The target was 2,3-bisphosphoglycerate-dependent phosphoglycerate mutase from Streptococcus thermophilus: MVKLVFARHGESEWNKANLFTGWADVDLSEKGTQQAIDAGKLIKEAGIEFDKAYTSVLKRAIKTTNLALEASDQLWVPVEKSWRLNERHYGGLTGKNKAEAAEQFGDEQVHIWRRSYDVLPPKMDRDDEYSAHKDRRYASLDDSVIPDAENLKVTLERALPFWEDKIAPALKDGKNVFVGAHGNSIRALVKHIKKLSDDEIMDVEIPNFPPLVFEFDEKLNVVSEYYLGK

The starting binder was a nanobody of 119 residues: EVQLVESGGGLVQPGGSLTLSCAASGSISSFDIMAWYRQAPGKKRELVAGIDDDGSAYYMDSVKGRFTISRDNAKNSVYLQMNSLRAEDTAVYYCAAIGTVGGDLTLYWGQGTLVTVSS

The predicted pose of the binder on its target:
Amino acid sequence: MVKLVFARHGESEWNKANLFTGWADVDLSEKGTQQAIDAGKLIKEAGIEFDKAYTSVLKRAIKTTNLALEASDQLWVPVEKSWRLNERHYGGLTGKNKAEAAEQFGDEQVHIWRRSYDVLPPKMDRDDEYSAHKDRRYASLDDSVIPDAENLKVTLERALPFWEDKIAPALKDGKNVFVGAHGNSIRALVKHIKKLSDDEIMDVEIPNFPPLVFEFDEKLNVVSEYYLGK
Amino acid sequence: EVQLVESGGGLVQPGGSLTLSCAASGSISSFDIMAWYRQAPGKKRELVAGIDDDGSAYYMDSVKGRFTISRDNAKNSVYLQMNSLRAEDTAVYYCAAIGTVGGDLTLYWGQGTLVTVSS
Repeated sequence: MVKLVFARHGESEWNKANLFTGWADVDLSEKGTQQAIDAGKLIKEAGIEFDKAYTSVLKRAIKTTNLALEASDQLWVPVEKSWRLNERHYGGLTGKNKAEAAEQFGDEQVHIWRRSYDVLPPKMDRDDEYSAHKDRRYASLDDSVIPDAENLKVTLERALPFWEDKIAPALKDGKNVFVGAHGNSIRALVKHIKKLSDDEIMDVEIPNFPPLVFEFDEKLNVVSEYYLGK
Repeated sequence: EVQLVESGGGLVQPGGSLTLSCAASGSISSFDIMAWYRQAPGKKRELVAGIDDDGSAYYMDSVKGRFTISRDNAKNSVYLQMNSLRAEDTAVYYCAAIGTVGGDLTLYWGQGTLVTVSS
């Protein structure tokens, strides 16, 4: 039996300011830093020892991963970063205030953009200050791979090869795995792991704290699912 | 610069059908989202249905199963097929287009077309 632990990054400065974030490389707030430390304390209290960790290429997830590993006395555990674990790209909504968007487009429209499986938000201009097309961290990717917007379906499609090539094989090899990532990228993987329908995933929330644990048998069947600290 | 013109509204009996059309002055393939909203007397304008540029449609619960949205980028048009109409569907229906203009996320409105459902 092996454990997979998901931790969504702690609160970011743009979560605090109620802004759509996505691929904007925003830092943790003071509260978010403490949430990441507290996640590591829960990991230590649970006695969970990791063999491998994975995270995105966005600083809030990277920092949450390092803080949680440090607070659990496991900072030395190998960490692999991948763009495939980045948050869902919010397109033209990036940096927009969620309440102001609701006033402009209506609560129902904003809810659909935030929660639906297959509805795209408006595209980001490639000249936008937050456009990933000119960001050197993605320079090895073809421009056609770098999104201008994502829904949860597209997020899962780009994340799934990383699950199949890295995370799932590690679990099958008997390794305990930590994944520090984002609300929608974790929702996408949870949809895959639990075989949830497109409608069922709309109701799933991944909190900034506490971490979510899956236990698997040797055939990668889910044996249990729980949040740390109950 | 961008104009949206609705048509197809009118008087219909409960249980009847109407098709609303929205013609755009520019290519609707340049708008990421096309939507229909409606405003009943004394109420706020509310979303009815929307469709993104890859054809994924979504509906409010009050109309799901009765209304169908579609878009035809070649004809610069978006449509709302309304079936099994009810008195509470009486409203002015507005076509809306959403996209980025000059880096700003922008919403364009049509003038509206009146739908009255009455026996």

The site on the target had a helical part, which presented Phe105, Gln109, Ile112 and Trp113, and a loop part, where nonpolar Val119, Leu120 and Pro122 lay among charged Asp118, Lys123 and Asp125. The nanobody met it with its framework and all three binding loops, CDR1 to CDR3. Residues are numbered sequentially along each chain, not by an antibody scheme.

All structures and binding outcomes here were computed, not measured. Each mutant of the binder was compared with the parent sequence, the best design up to that point.

The first mutant was Asp32Glu/Thr106Pro. In CDR1, Asp32 lay against target Pro122 and Lys123 and hydrogen-bonded to the Lys123 backbone, while Thr106 in CDR3 grazed target Gln104. The pair was predicted to weaken binding greatly. No reliable binding arrangement emerged. A longer acid might have fitted poorly, or proline might have distorted CDR3, but this mutant could not distinguish the two.

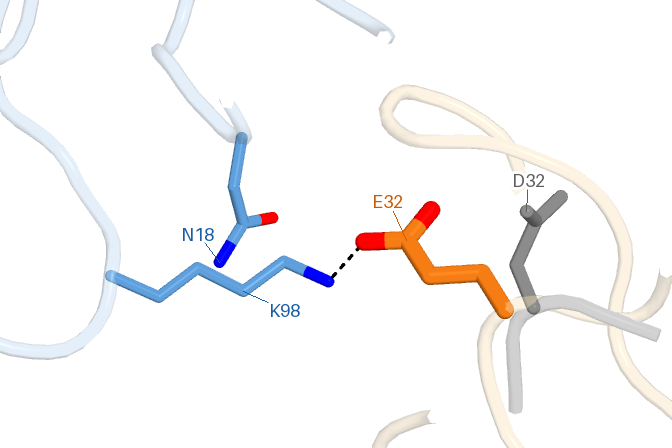
Asp32Glu near target Asn18 and Lys98, with the parent overlaid on the new pose, the old side chain gray, the new one orange and target residues blue. The close-ups each come from a single predicted structure, whose polar contacts are dashed; the description keeps to bonds found in a majority of the models.

Next came Leu107Ile, at a CDR3 position resting on target Phe105. Predicted binding was enhanced, and this became the parent sequence. Isoleucine kept the ring contact, although binder Asp52 and Ser56 lost their hydrogen bonds to the target backbone. Branching nearer the main chain may have suited the position, but the contacts alone did not explain the gain.

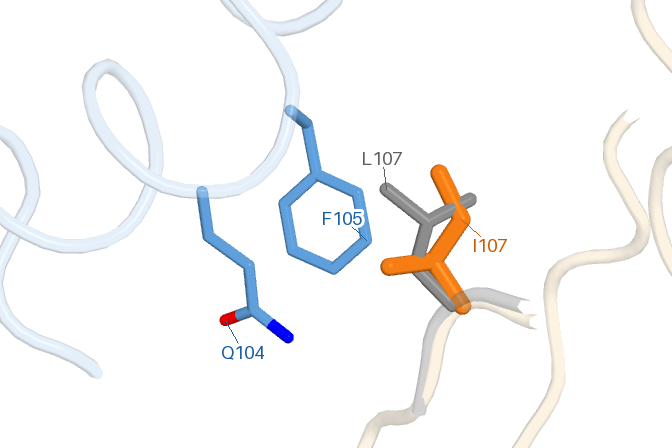
Leu107Ile beside target Gln104 and Phe105.

Ser56Lys/Tyr58Leu changed CDR2, where Ser56 only brushed target Asp118, and Tyr58 lay across target Gln109, Ile112 and Val119 with a hydrogen bond to Gln109. According to the prediction, the mutant held the target about as well as before, and it was not kept. Lysine made a salt bridge and a backbone hydrogen bond with Asp118, while leucine retained Ile112 and Val119 but lost Gln109. Gain and loss may have cancelled.

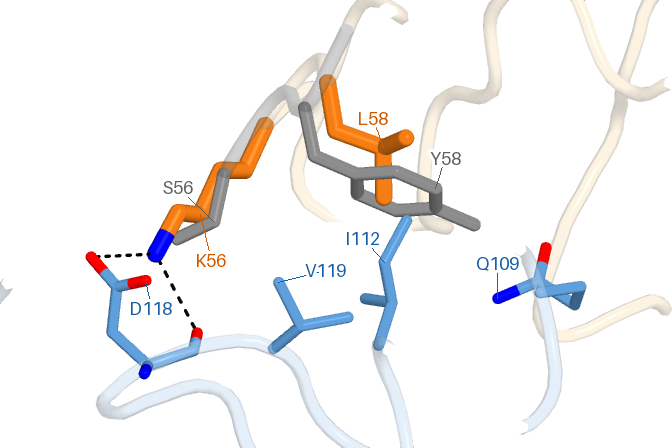
Ser56Lys/Tyr58Leu among target Gln109, Ile112, Asp118 and Val119.

Gly103Asn replaced a CDR3 glycine whose backbone hydrogen-bonded to target Asp125. The mutation left predicted binding essentially unchanged, so the parent sequence stood. Asparagine leaned on target Asp128, and its backbone bonded to target Lys96 instead, apparently an even trade of polar partners.

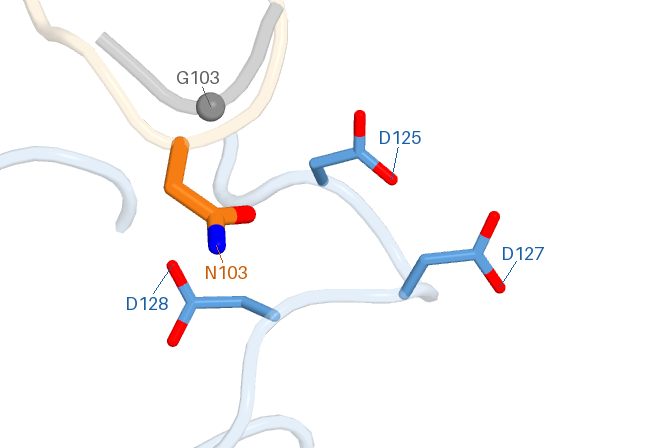
Gly103Asn near target Asp125, Asp127 and Asp128.

Ile33Gly removed a CDR1 side chain that sat against target Trp113 and Pro122. Modelled binding was sharply diminished, and the binder could no longer be placed with confidence. Isoleucine probably supplied important nonpolar packing against the two rings. Glycine offered none and may also have loosened the loop.

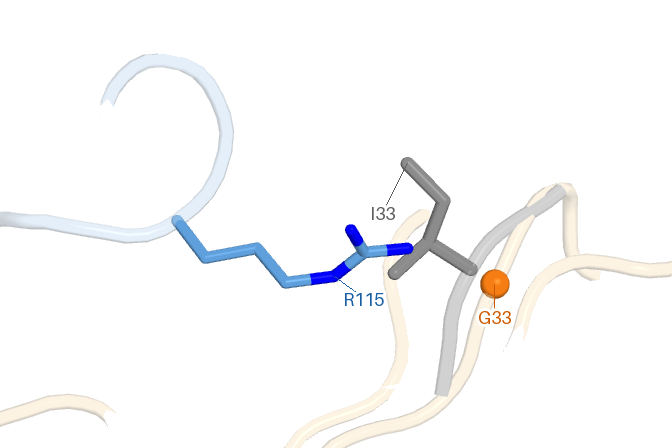
Ile33Gly near target Arg115, with the parent overlaid on the new pose.

In Asp32Tyr/Leu105Ile, the original aspartate touched target Pro122 and Lys123. The leucine, in CDR3, nestled against target Leu93, Phe105 and Pro122, and its backbone bonded to target Gln104. The prediction made this binder far worse at holding the target. Tyrosine spread along target residues Leu120 to Lys123 and bonded to their backbone, but binder Asp53 lost its salt bridge to Lys123. Isoleucine reached only target Gly92 and Pro122. Either loss could have outweighed the new contacts.

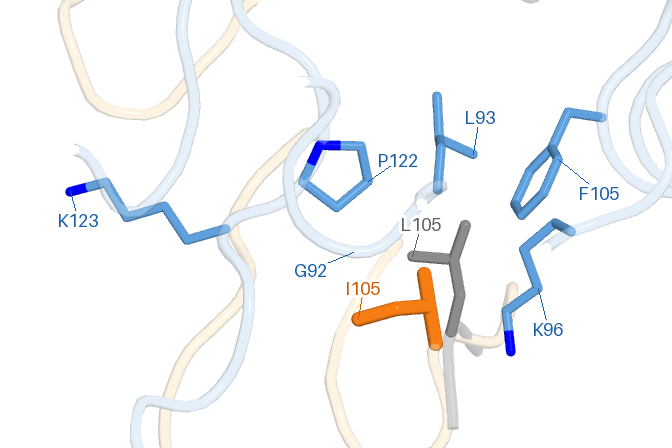
Leu105Ile among target Gly92, Leu93, Phe105 and Pro122.

Tyr58Met/Gly103Trp altered the tyrosine that covered target Gln109, Ile112 and Val119, along with the glycine bonded to target Asp125. Together the mutations greatly weakened computed binding and left no trustworthy pose. Tryptophan may have been too bulky for the loop, although the loss of the tyrosine could also have contributed.

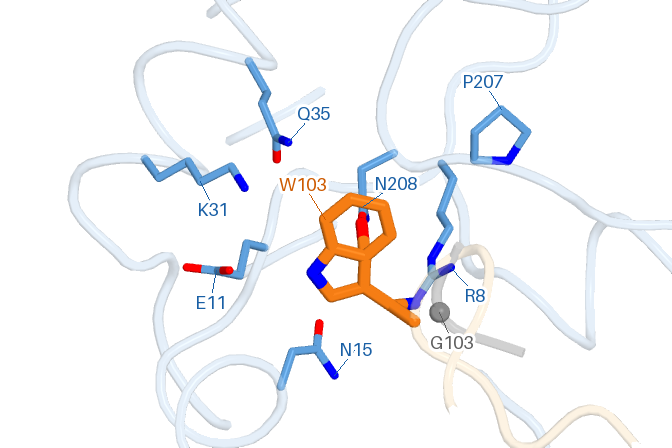
Gly103Trp near target Arg8, Glu11 and Asn15, with the parent overlaid on the new pose.

Tyr58Asn/Thr106Pro replaced the same tyrosine and a threonine that skimmed target Gln104 and Phe105. Predicted binding was severely diminished, and the binder's position was uncertain. Asparagine offered little nonpolar surface for target Ile112 and Val119, and proline restricted the backbone. Both mutants with Thr106Pro had fared badly, which cast suspicion on it without isolating its effect.

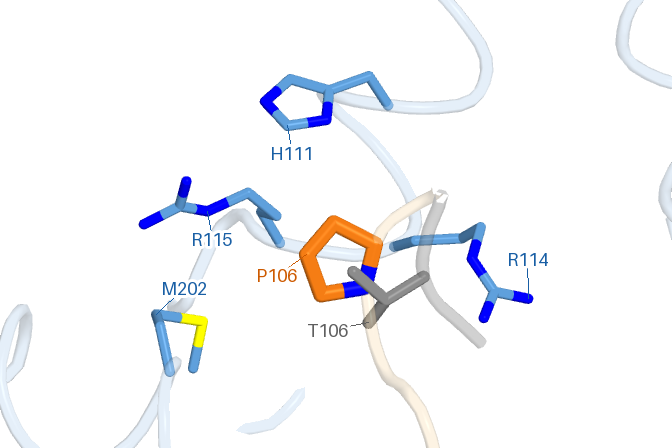
Thr106Pro near target His111, Arg114 and Arg115, with the parent overlaid on the new pose.

Asp32Gln/Ser56Ile exchanged the aspartate on target Pro122 and Lys123 and the serine at the edge of target Asp118. By the prediction, the binder was no better or worse at holding the target, and the parent sequence stayed. Glutamine kept the packing without the hydrogen bond, and isoleucine settled against Asp118. In this pairing, at least, binder position 32 did not seem to need a negative charge.

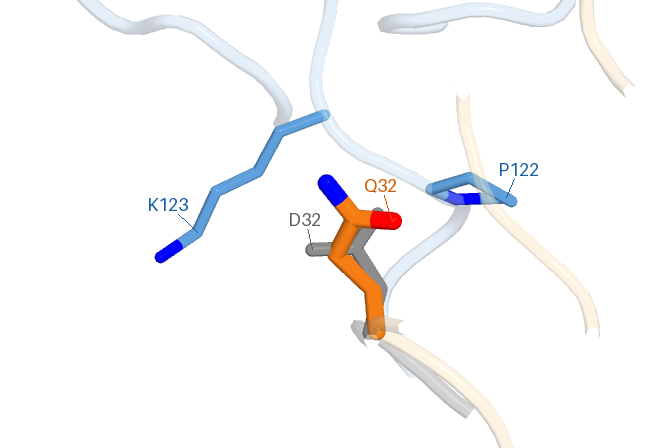
Asp32Gln beside target Pro122 and Lys123.

Thr100Gln lengthened a CDR3 residue that bonded to the backbone of target Lys123 and rested on target Asp125. It left modelled binding about the same and was not carried forward. Glutamine bonded instead to target Asp128 and the Asp125 backbone, while binder Gly103 lost its bond to Asp125. The polar network seemed rearranged with no net benefit.

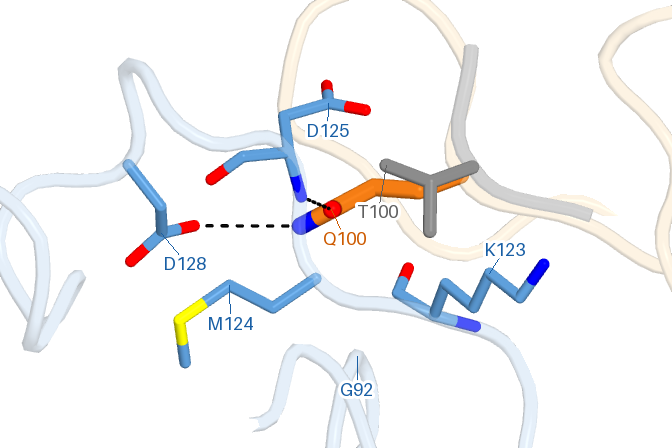
Thr100Gln near target Lys123, Asp125 and Asp128.

Gly102Arg was examined at a CDR3 position in only faint contact with target Asp125. Predicted binding was largely unaffected, and the parent sequence was retained. Despite the nearby acid, arginine found no stable partner, probably because it stayed in solvent. Elsewhere, binder Lys64 gained a salt bridge to target Asp199, while binder Thr100 and Gly103 lost contacts with Asp125.

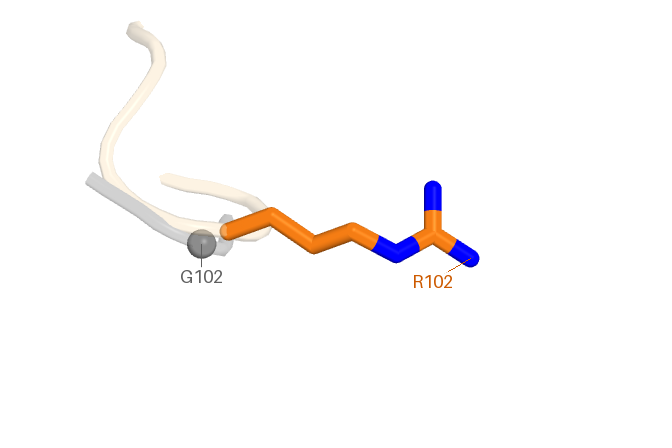
Gly102Arg, with no target residue close enough to be drawn.

Asp32Glu/Ile107Leu lengthened the acid on target Pro122 and Lys123 and restored leucine where isoleucine met target Phe105. According to the prediction, the binder became much worse at holding the target. It had no dependable pose. Because this mutant was simply the starting sequence plus Asp32Glu, glutamate was the likely cause of the lost pose. Glutamine of similar length had been tolerated, so extra reach and charge together may have been the problem.

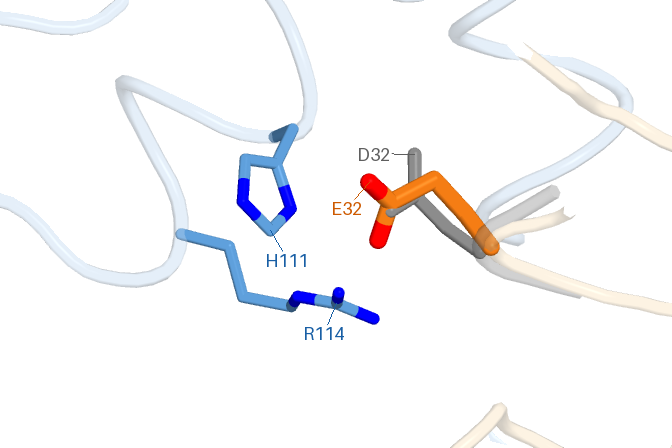
Asp32Glu near target His111 and Arg114, with the parent overlaid on the new pose.

Ser56Thr/Thr106Leu changed two peripheral residues, the serine just reaching target Asp118 and the threonine grazing target Gln104 and Phe105. The pair slightly strengthened predicted binding and entered the parent sequence. Thr56 pressed against Asp118, while Leu106 remained marginal. Binder Asp52 and Asp54 also regained contact with target Leu120. A better-seated CDR2 was a plausible reason, but neither mutation could be credited alone.

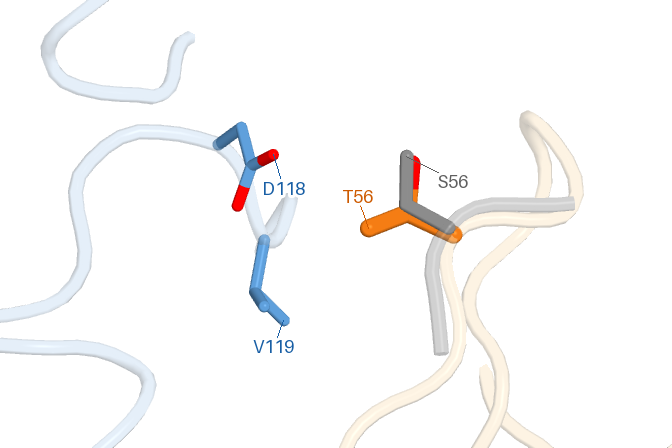
Ser56Thr beside target Asp118 and Val119.

In Asp52Thr/Gly102Arg, the CDR2 aspartate had lain against target Leu120 and bonded to its backbone, and the glycine had brushed target Asp125. Computed binding was enhanced, and both mutations joined the parent sequence. Neither new side chain made more than glancing contact, but binder Asp32 gained a salt bridge to target Lys123. Gly102Arg alone had been neutral in an earlier parent, which pointed to Asp52Thr or the combination. Less negative charge near the target's acidic loop may have helped.

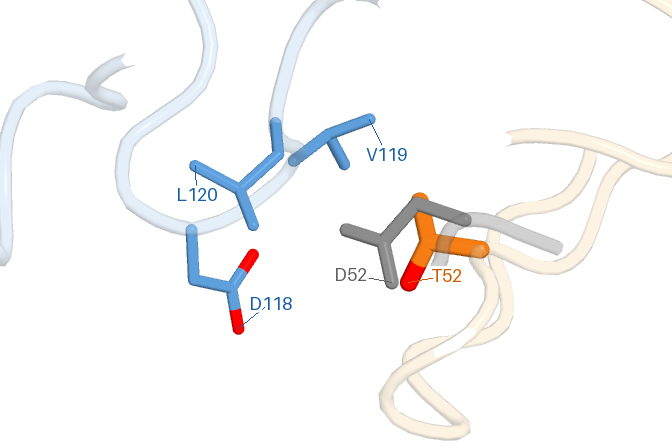
Asp52Thr near target Asp118, Val119 and Leu120.

Tyr58Trp/Val101His enlarged the ring lying on target Gln109, Ile112 and Val119 and replaced a CDR3 valine that scarcely met target Asp125. The predicted hold on the target was no better or worse, and the mutant was set aside. Tryptophan reproduced the tyrosine's packing and its hydrogen bond to Gln109, and histidine stayed peripheral. This likely explained the tie, although binder Asp32 lost its salt bridge.

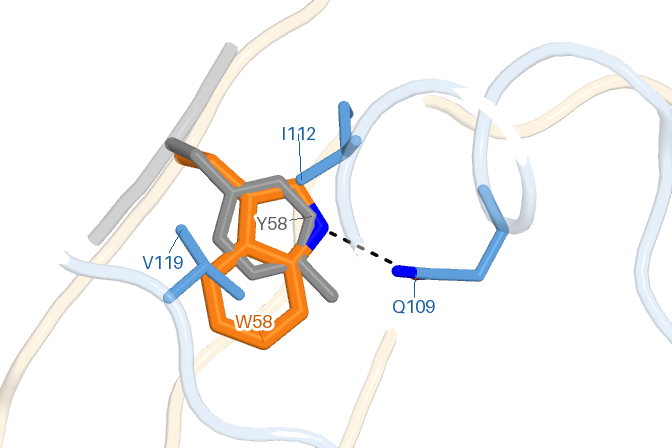
Tyr58Trp against target Gln109, Ile112 and Val119.

The best design overall carried Asp52Thr/Ser56Thr/Gly102Arg/Thr106Leu/Leu107Ile. It had a confidently modelled interface and was predicted to bind far better than the starting nanobody.

Its sequence was: EVQLVESGGGLVQPGGSLTLSCAASGSISSFDIMAWYRQAPGKKRELVAGITDDGTAYYMDSVKGRFTISRDNAKNSVYLQMNSLRAEDTAVYYCAAIGTVRGDLLIYWGQGTLVTVSS

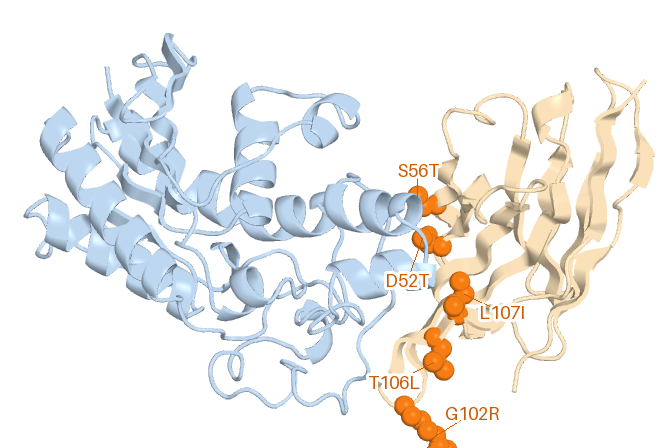
The whole final complex, with the target pale blue, the binder pale orange and side chains that differ from the start as orange spheres.

Against this target, the predictions favored a nonpolar core edged with polar contacts. Binder Ile33 covered target Trp113 and Pro122, and it gave the clearest evidence that a hydrophobic side chain was needed. Binder Tyr37, Ile98, Leu105 and Ile107 gathered around target Phe105, with isoleucine preferred over leucine at 107. At binder position 58, an aromatic side chain able to hydrogen-bond served target Gln109, Ile112 and Val119 at once, although leucine was tolerated alongside Ser56Lys.

Along the target's loop, the favored design paired the short acids Asp32 and Asp53 with target Lys123, while binder Thr100 and Gly103 supplied hydrogen bonds. It also had threonines at binder positions 52 and 56, each adopted as part of a pair. New polar contacts toward target Asp118 or Asp128 brought no net predicted gain. The predictions argued against glycine at binder position 33 and glutamate at 32. They also disfavored mutants containing Thr106Pro, Gly103Trp, Asp32Tyr, Leu105Ile, Tyr58Met or Tyr58Asn, though none of these mutations was tested alone.